User: The target is a DUF952 domain-containing protein from Streptomyces, and the design is a 79-residue minibinder.

Target: MIFHVVPLDDWLLAPDRPYSPRVLAEDGFIPCLADEERVLAVADARFRETVGPVMALMIDERRLDARVRWEPEPRILGRVNRSAVAGMLEVRRDEEGRALSLALWS

Starting design: SKRMMREVNEILRALYKILHDLQEERYRVAQALERERRKGENPARERRLEAALARLEFEIGIVRGEIAGFKALYRALAA

A model of the two together, with the target as the first chain:
Amino acid sequence: MIFHVVPLDDWLLAPDRPYSPRVLAEDGFIPCLADEERVLAVADARFRETVGPVMALMIDERRLDARVRWEPEPRILGRVNRSAVAGMLEVRRDEEGRALSLALWS
Amino acid sequence: SKRMMREVNEILRALYKILHDLQEERYRVAQALERERRKGENPARERRLEAALARLEFEIGIVRGEIAGFKALYRALAA
């Protein structure tokens, strides 16, 4: 299981298509994380000012159409087929946007 | 105020849950409609699926408008 941090607004933007964030076009890969502790660290460092929920997509590498390269963090080298997403966790944040915990989205 | 910002965040969280569920349902209906159109065997079911899709798209539009309003309110409170 690998994780990708994304504002829910961005995940819901084009729900009929494979997920293709701007970072894929710009950098050639989708940055992912190997564990929940790193998810909280990235959310805390990079998503403090996001309005609305910030999510961690739970991505099953075995279901991905795209290749994954580990350098040392996982990187998805293409779009994410939506069937590869096994679930989502919400990054719970305080009023300052600090990442506090992960909660199952449901 | 910080209390009001927390309240707006909880409303936004609830609205995004609703939006997510509507988009999931919309996707399921859209997939069913595509399958039915490929078969071409049941025009009554096609029309029912088209109506369901239109209703879901209307509801999604309403929820998106509500989200936009509360995001604007959140930003105004933060300023």
């Amino acid at each position: 299981m690998i994780f990708h941090v994304v504002p829910l607004d961005d995940w819901l933007l084009a729900p009929d298509r494979p997920y293709s964030p701007r970072v894929l076009a710009e950098d050639g890969f989708i940055p992912c994380l190997a564990d929940e502790e790193r998810v909280l660290a990235v959310a805390d460092a990079r998503f403090r000012e996001t309005v609305g929920p910030v999510m961690a997509l739970m991505i099953d590498e075995r279901r991905l159409d795209a290749r994954v390269r580990w350098e040392p963090e996982p990187r998805i080298l293409g779009r994410v087929n939506r069937s590869a997403v096994a679930g989502m966790l919400e990054v719970r944040r305080d009023e300052e946007g600090r990442a506090l915990s992960l909660a199952l989205w449901s | 105020s910080k209390r009001m910002m927390r309240e707006v965040n909880e409303i936004l969280r609830a609205l995004y849950k609703i939006l997510h569920d509507l988009q999931e349902e919309r996707y399921r209906v859209a997939q069913a409609l595509e399958r039915e159109r490929r078969k071409g065997e049941n025009p009554a079911r096609e029309r029912r699926l088209e109506a369901a899709l239109a209703r879901l798209e209307f509801e999604i539009g309403i929820v998106r408008g509500e989200i936009a309003g509360f995001k604007a309110l959140y930003r105004a409170l933060a300023a």

Where do they meet?

Expert: The target's site includes a helical stretch bearing Leu8, Asp9, Leu12 and Leu13, followed by Pro15 and Asp16 in a loop. Its strand residues Met88, Glu90 and Arg92 also take part, as do loop residues such as Val51, Pro53, Glu95 and Trp105. The binder meets this mixed nonpolar and charged surface with two helices, the first making most of the contacts.

Every structure and binding effect described here is computed, not measured. Each trial makes one or more mutations in the running best binder, initially the starting design, and is compared with it.

User: What does Glu10Gln, in the first helix, do?

Expert: It is predicted to be harmless, with no real gain, so the running best stays. Glu10 only grazes the target's Arg92, and glutamine finds no lasting partner, suggesting that this charge matters little. Elsewhere, the binder's His20 gains contact with the target's Trp105.

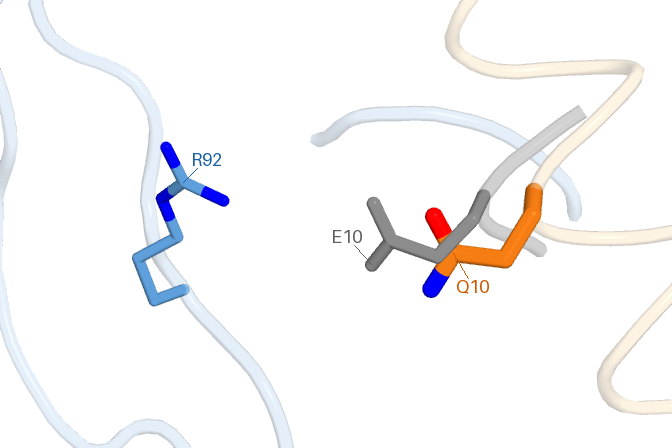
Glu10Gln is shown near the target's Arg92, with the old side chain gray, the new one orange and target residues blue. Throughout, dashed lines are the polar contacts of just the one model drawn; the description keeps to bonds found in a majority of the models.

User: And Arg13Val, a turn further along?

Expert: The variant is a poorer predicted binder and is dropped. Arg13 forms a salt bridge with the target's Glu90, despite lying near the target's like-charged Arg92. With valine, the binder cannot be placed reliably, perhaps because a short, neutral side chain cannot supply that bridge.

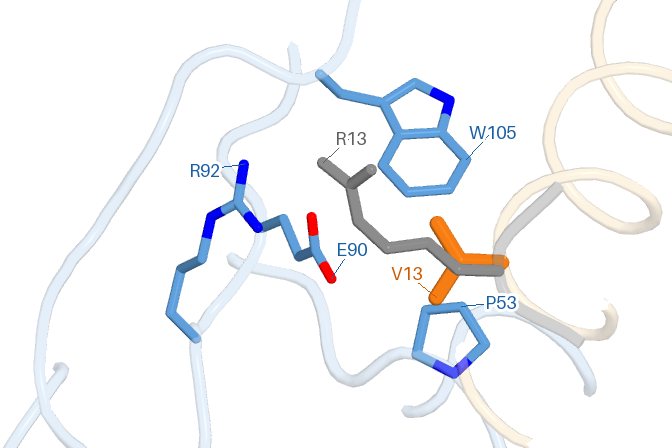
Arg13Val is shown with the target's Pro53, Glu90, Arg92 and Trp105.

User: What about Lys2His with Tyr16Ile, both in the first helix?

Expert: The pair scores far below the running best. Lys2 originally pairs with the target's Glu96, while Tyr16 rests against the target's Leu8, Asp9 and Pro53 and hydrogen-bonds to that aspartate. The variant has no dependable modelled position, and the damage cannot be divided between the mutations.

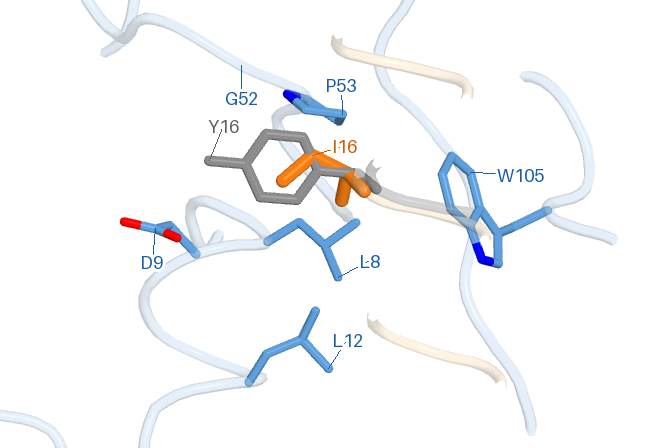
Tyr16Ile is laid onto the earlier design's pose, near the target's Leu8, Asp9 and Pro53.

User: How does Arg13Glu fare alongside Arg26Lys, later in that helix?

Expert: The predicted effect is strongly negative. The arginines form salt bridges with the target's Glu90 and Asp16, respectively, and without them the binder's placement is uncertain. Lysine keeps its position's charge whereas glutamate reverses it, making Arg13Glu the likelier cause, though this trial cannot separate them.

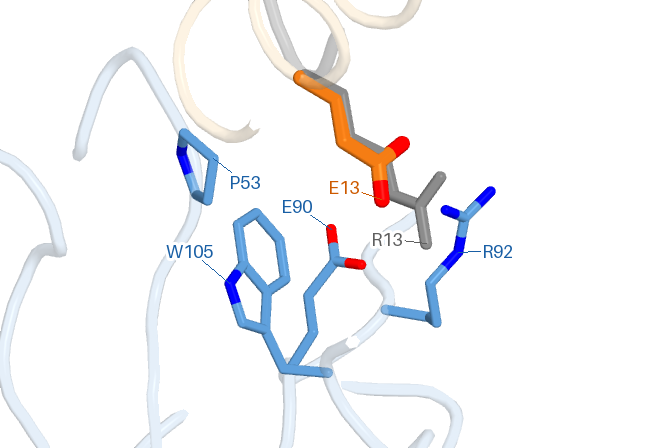
Arg13Glu is overlaid on the earlier pose, with the target's Pro53, Glu90, Arg92 and Trp105.

User: And Arg13Glu alone?

Expert: It too scores far below the running best, again without a trustworthy placement, so this mutation suffices for a large loss. The target's Glu90 probably repels the glutamate where it attracted arginine, and the target's Arg92 apparently cannot compensate.

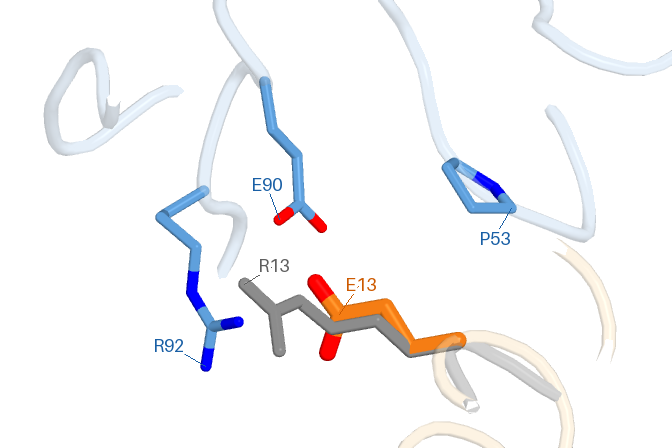
Arg13Glu alone is overlaid on the earlier pose, beside the target's Pro53, Glu90 and Arg92.

User: What happens with Lys17Gln, midway along the first helix?

Expert: It is predicted to be harmful. Lys17 lies against the target's Trp105; glutamine keeps that contact and adds a hydrogen bond to the backbone of the target's Ser106. These contacts do not explain the loss, although lysine's positive charge may suit the aromatic ring.

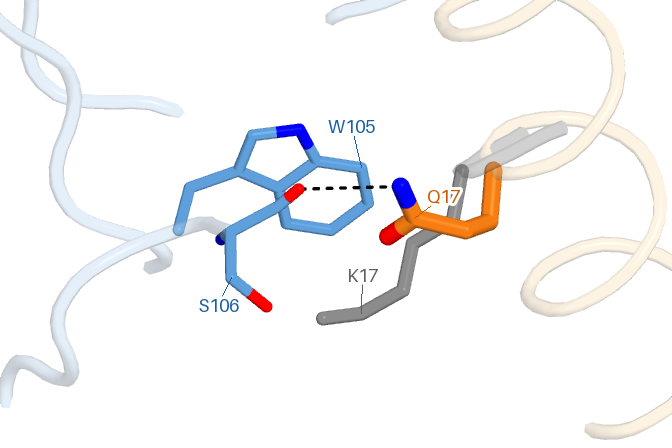
Lys17Gln appears beside the target's Trp105 and Ser106.

User: What about Gln23Ala, in the same helix?

Expert: This is a much better predicted binder and becomes the running best. Alanine touches the target's Pro15, as glutamine does, and the binder's His20 gains a hydrogen bond to the target's Trp105. A methyl group may fit the proline ring more snugly than a long polar side chain, letting the helix settle.

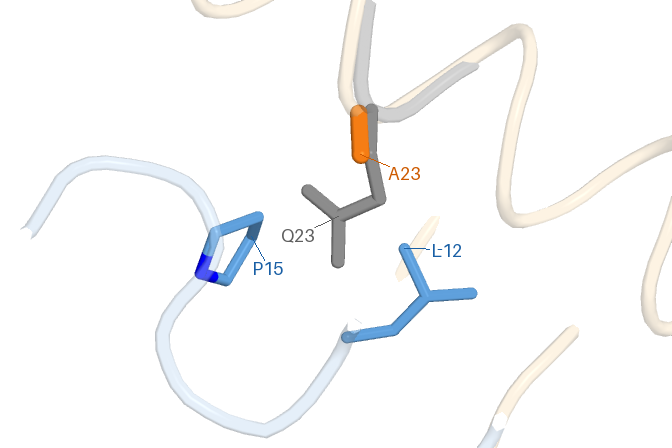
Gln23Ala is shown with the target's Leu12 and Pro15.

User: With Ala23 carried forward, what does Lys17Trp do?

Expert: Its predicted effect is negative. Tryptophan keeps lysine's contact with the target's Trp105 and reaches the neighbouring Ser106. However, the binder's His20 loses both its contact with the target's Met88 and its hydrogen bond to Trp105, suggesting that the bulky ring disturbs it.

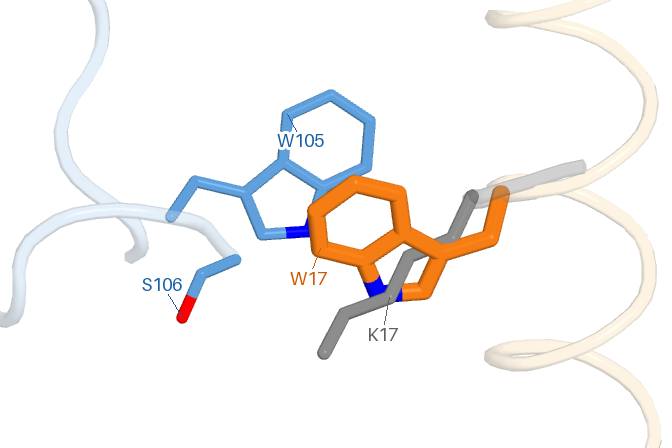
Lys17Trp is drawn with the target's Trp105 and Ser106.

User: And Arg13Val combined with Ala23Phe?

Expert: Together they are predicted to be very harmful. Valine gives up the salt bridge and only skims the target's Pro53, Glu90 and Trp105. Phenylalanine touches the target's Leu12 as well as Pro15. Since Arg13Val is unfavorable alone in the starting design, phenylalanine's share is unclear.

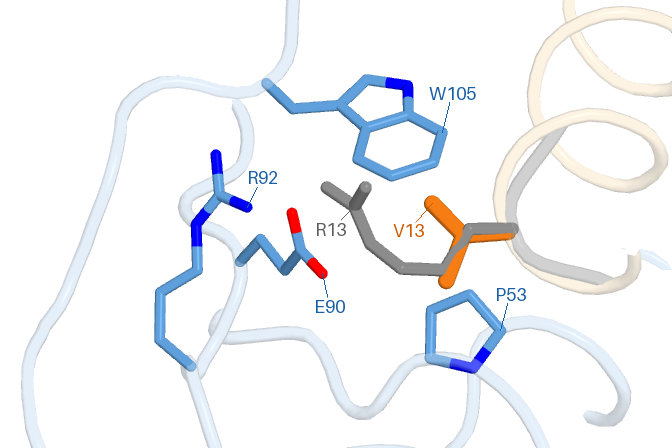
Arg13Val appears among the target's Pro53, Glu90, Arg92 and Trp105.

User: How about Lys17Leu with Lys71Leu, one in each helix?

Expert: That variant is a much poorer predicted binder. Leu17 still meets the target's Trp105, but the binder's His20 loses its hydrogen bond there. At position 71, a salt bridge to the target's Asp9 gives way to nonpolar contact with the target's Val51. Either lost polar interaction could contribute.

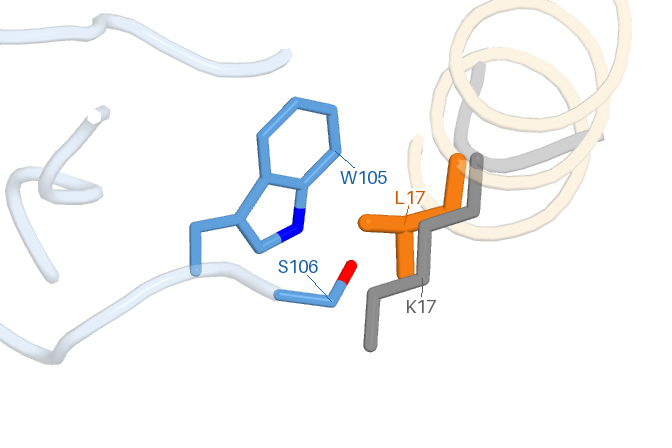
Lys17Leu is shown beside the target's Trp105 and Ser106.

User: What do Asn9Gln and Ala23Trp do in the first helix?

Expert: They score far below the running best. Neither side chain at binder position 9 engages the target steadily, and tryptophan, like alanine, touches the target's Pro15. The contacts leave the loss unexplained; crowding by tryptophan is plausible, but its effect is not isolated.

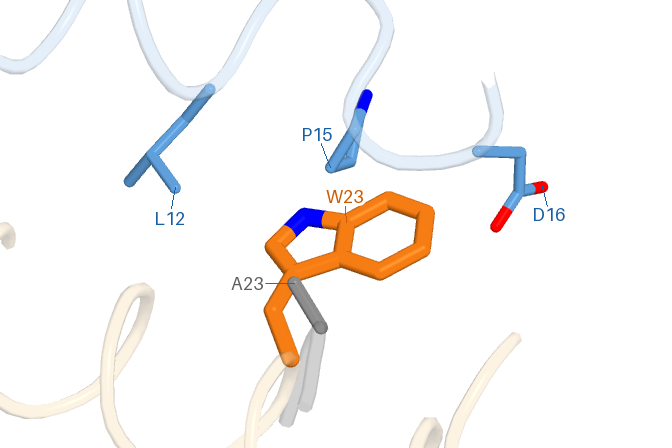
Ala23Trp is drawn near the target's Leu12, Pro15 and Asp16.

User: And Ala23Gly?

Expert: It is predicted to be very harmful. Contact with the target's Pro15 disappears, and the binder's His20 loses its contact with the target's Leu12 and its hydrogen bond to Trp105. Alanine's methyl group seems to help seat the helix, which glycine's flexibility may also destabilize.

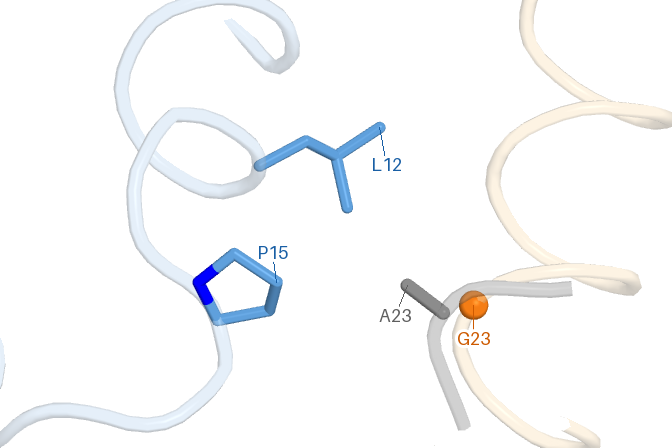
Ala23Gly appears with the target's Leu12 and Pro15.

User: What does Tyr16Lys do?

Expert: It gives a far poorer predicted binder, with no reliable docking arrangement. In the running best, Tyr16 nestles among the target's Leu8, Asp9, Gly52 and Pro53 and hydrogen-bonds to Asp9. Lysine could in principle pair with that aspartate, but probably cannot replace the ring's broad surface.

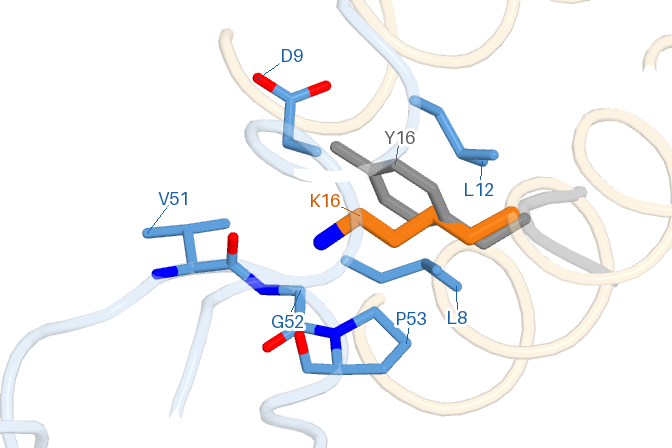
Tyr16Lys is laid onto the earlier pose, near the target's Leu8, Asp9, Gly52 and Pro53.

User: How does Arg13Asp fare?

Expert: The predicted effect is strongly negative, and the binder's position becomes uncertain. Like glutamate, aspartate puts a negative charge where arginine pairs with the target's Glu90. Both acids bring larger losses than valine alone, consistent with repulsion on top of a missing salt bridge.

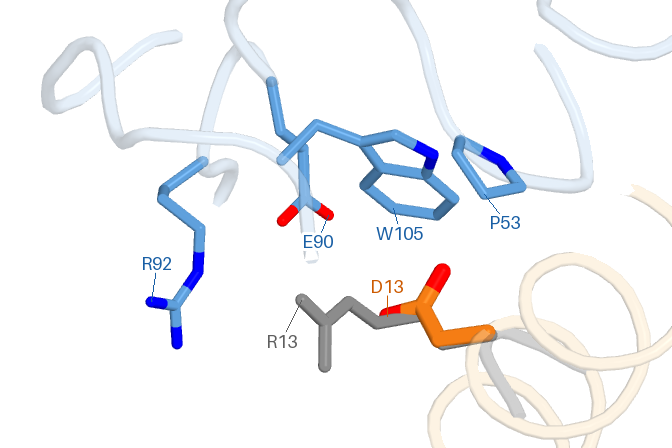
Arg13Asp is overlaid on the earlier pose, with the target's Pro53, Glu90, Arg92 and Trp105.

User: And Arg26Phe?

Expert: It is predicted to be helpful and joins the running best. Arginine's salt bridge with the target's Asp16 is replaced by a ring lying against that residue. The binder's Tyr27 now meets the target's Arg82, and the binder's Arg64 gains a hydrogen bond to the backbone of the target's Leu13. A closer fit may outweigh the lost charge pair.

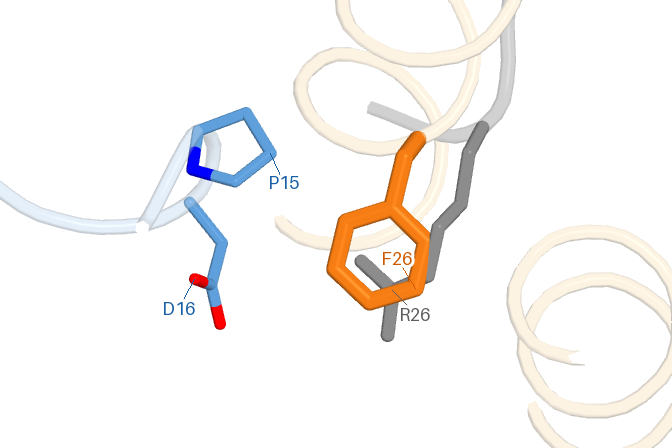
Arg26Phe is shown with the target's Pro15 and Asp16.

User: What happens with Tyr16Gln?

Expert: It scores far below the running best and cannot be positioned with confidence. Tyr16 by now touches the target's Trp105 as well as its earlier partners. Glutamine can form hydrogen bonds but, like isoleucine and lysine, lacks the aromatic ring this spot seems to need.

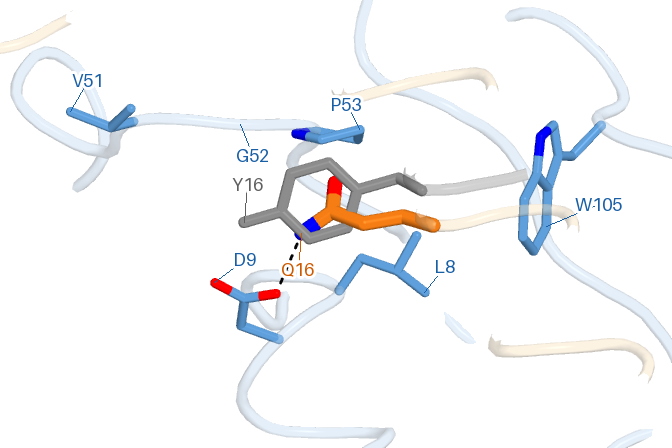
Tyr16Gln is laid onto the earlier pose, among the target's Leu8, Asp9, Pro53 and Trp105.

User: What about Arg6Val, early in the first helix?

Expert: The predicted effect is neutral, so Arg6 stays. Arginine lies along the target's Glu95 and forms a salt bridge with it, whereas valine makes no lasting contact. That bridge may be worth little, as is common for charge pairs exposed to water.

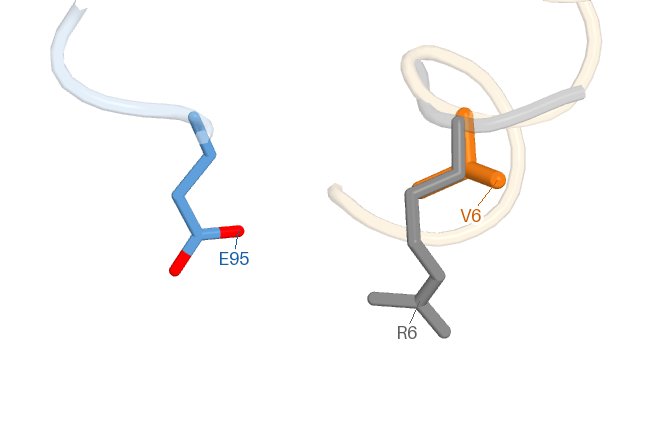
Arg6Val appears near the target's Glu95.

User: And Leu53Lys with Ile60Met, in the second helix?

Expert: The pair scores above the running best, and both are carried forward. Neither original residue engages the target steadily. Now Lys53 forms a salt bridge with the target's Asp16, while the binder's Met60 and Phe26 both reach the target's Pro15. Restoring a charge partner and covering the proline could each help, but neither mutation is tested alone.

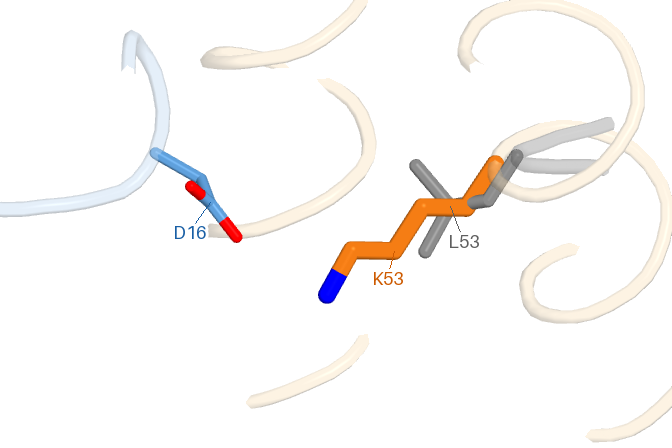
Leu53Lys is drawn with the target's Asp16.

User: What does Tyr74Phe do, further along that helix?

Expert: It is predicted to be harmless, and the running best is unchanged. Both rings rest on the target's Val51, so the hydroxyl seems dispensable. The binder's Arg6 also stops lying against the target's Glu95, at no evident cost.

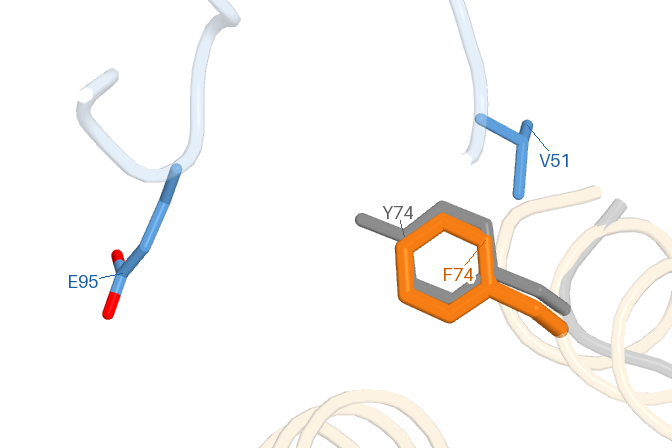
Tyr74Phe is shown with the target's Val51 and Glu95.

User: Which design comes out best overall?

Expert: The one carrying Gln23Ala, Arg26Phe, Leu53Lys and Ile60Met. It is a much better predicted binder than the start, with a confidently modelled interface.

Its sequence: SKRMMREVNEILRALYKILHDLAEEFYRVAQALERERRKGENPARERRLEAAKARLEFEMGIVRGEIAGFKALYRALAA

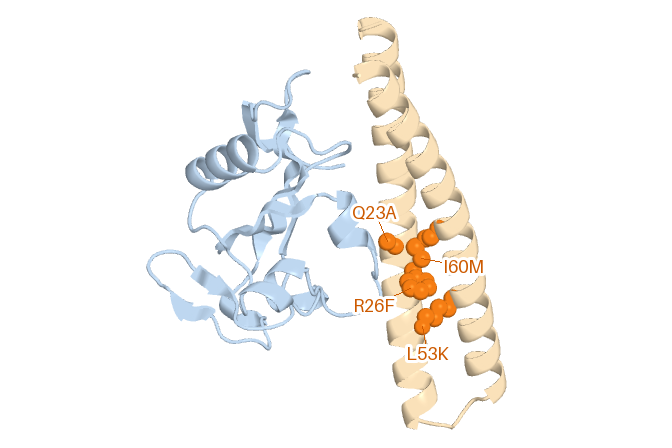
The whole final complex shows the target in pale blue and the binder in pale orange, with side chains that differ from the start as orange spheres.

User: So what does this target want from a binder?

Expert: The predictions favor a first helix anchored by Arg13, a positive charge facing the target's Glu90, and Tyr16, an aromatic ring that hydrogen-bonds to the target's Asp9. They prefer lysine at binder position 17, against the target's Trp105, and a small alanine at 23, against the target's Pro15. The binder's His20 is never mutated, but its hydrogen bond to Trp105 appears with one large gain and vanishes in several losses.

Around the target's Pro15 and Asp16, they favor phenylalanine at binder position 26, plus lysine at 53 and methionine at 60 as a pair. The binder's Lys71 seems worth keeping opposite the target's Asp9, though its role is not isolated. Binder positions 6, 10 and 74 tolerate the substitutions tried.

In the binder, the predictions argue against acids or valine at 13, losing the ring at 16, glutamine or tryptophan at 17, and glycine at 23. Large aromatics at 23 also look unfavorable, although they appear only alongside other mutations.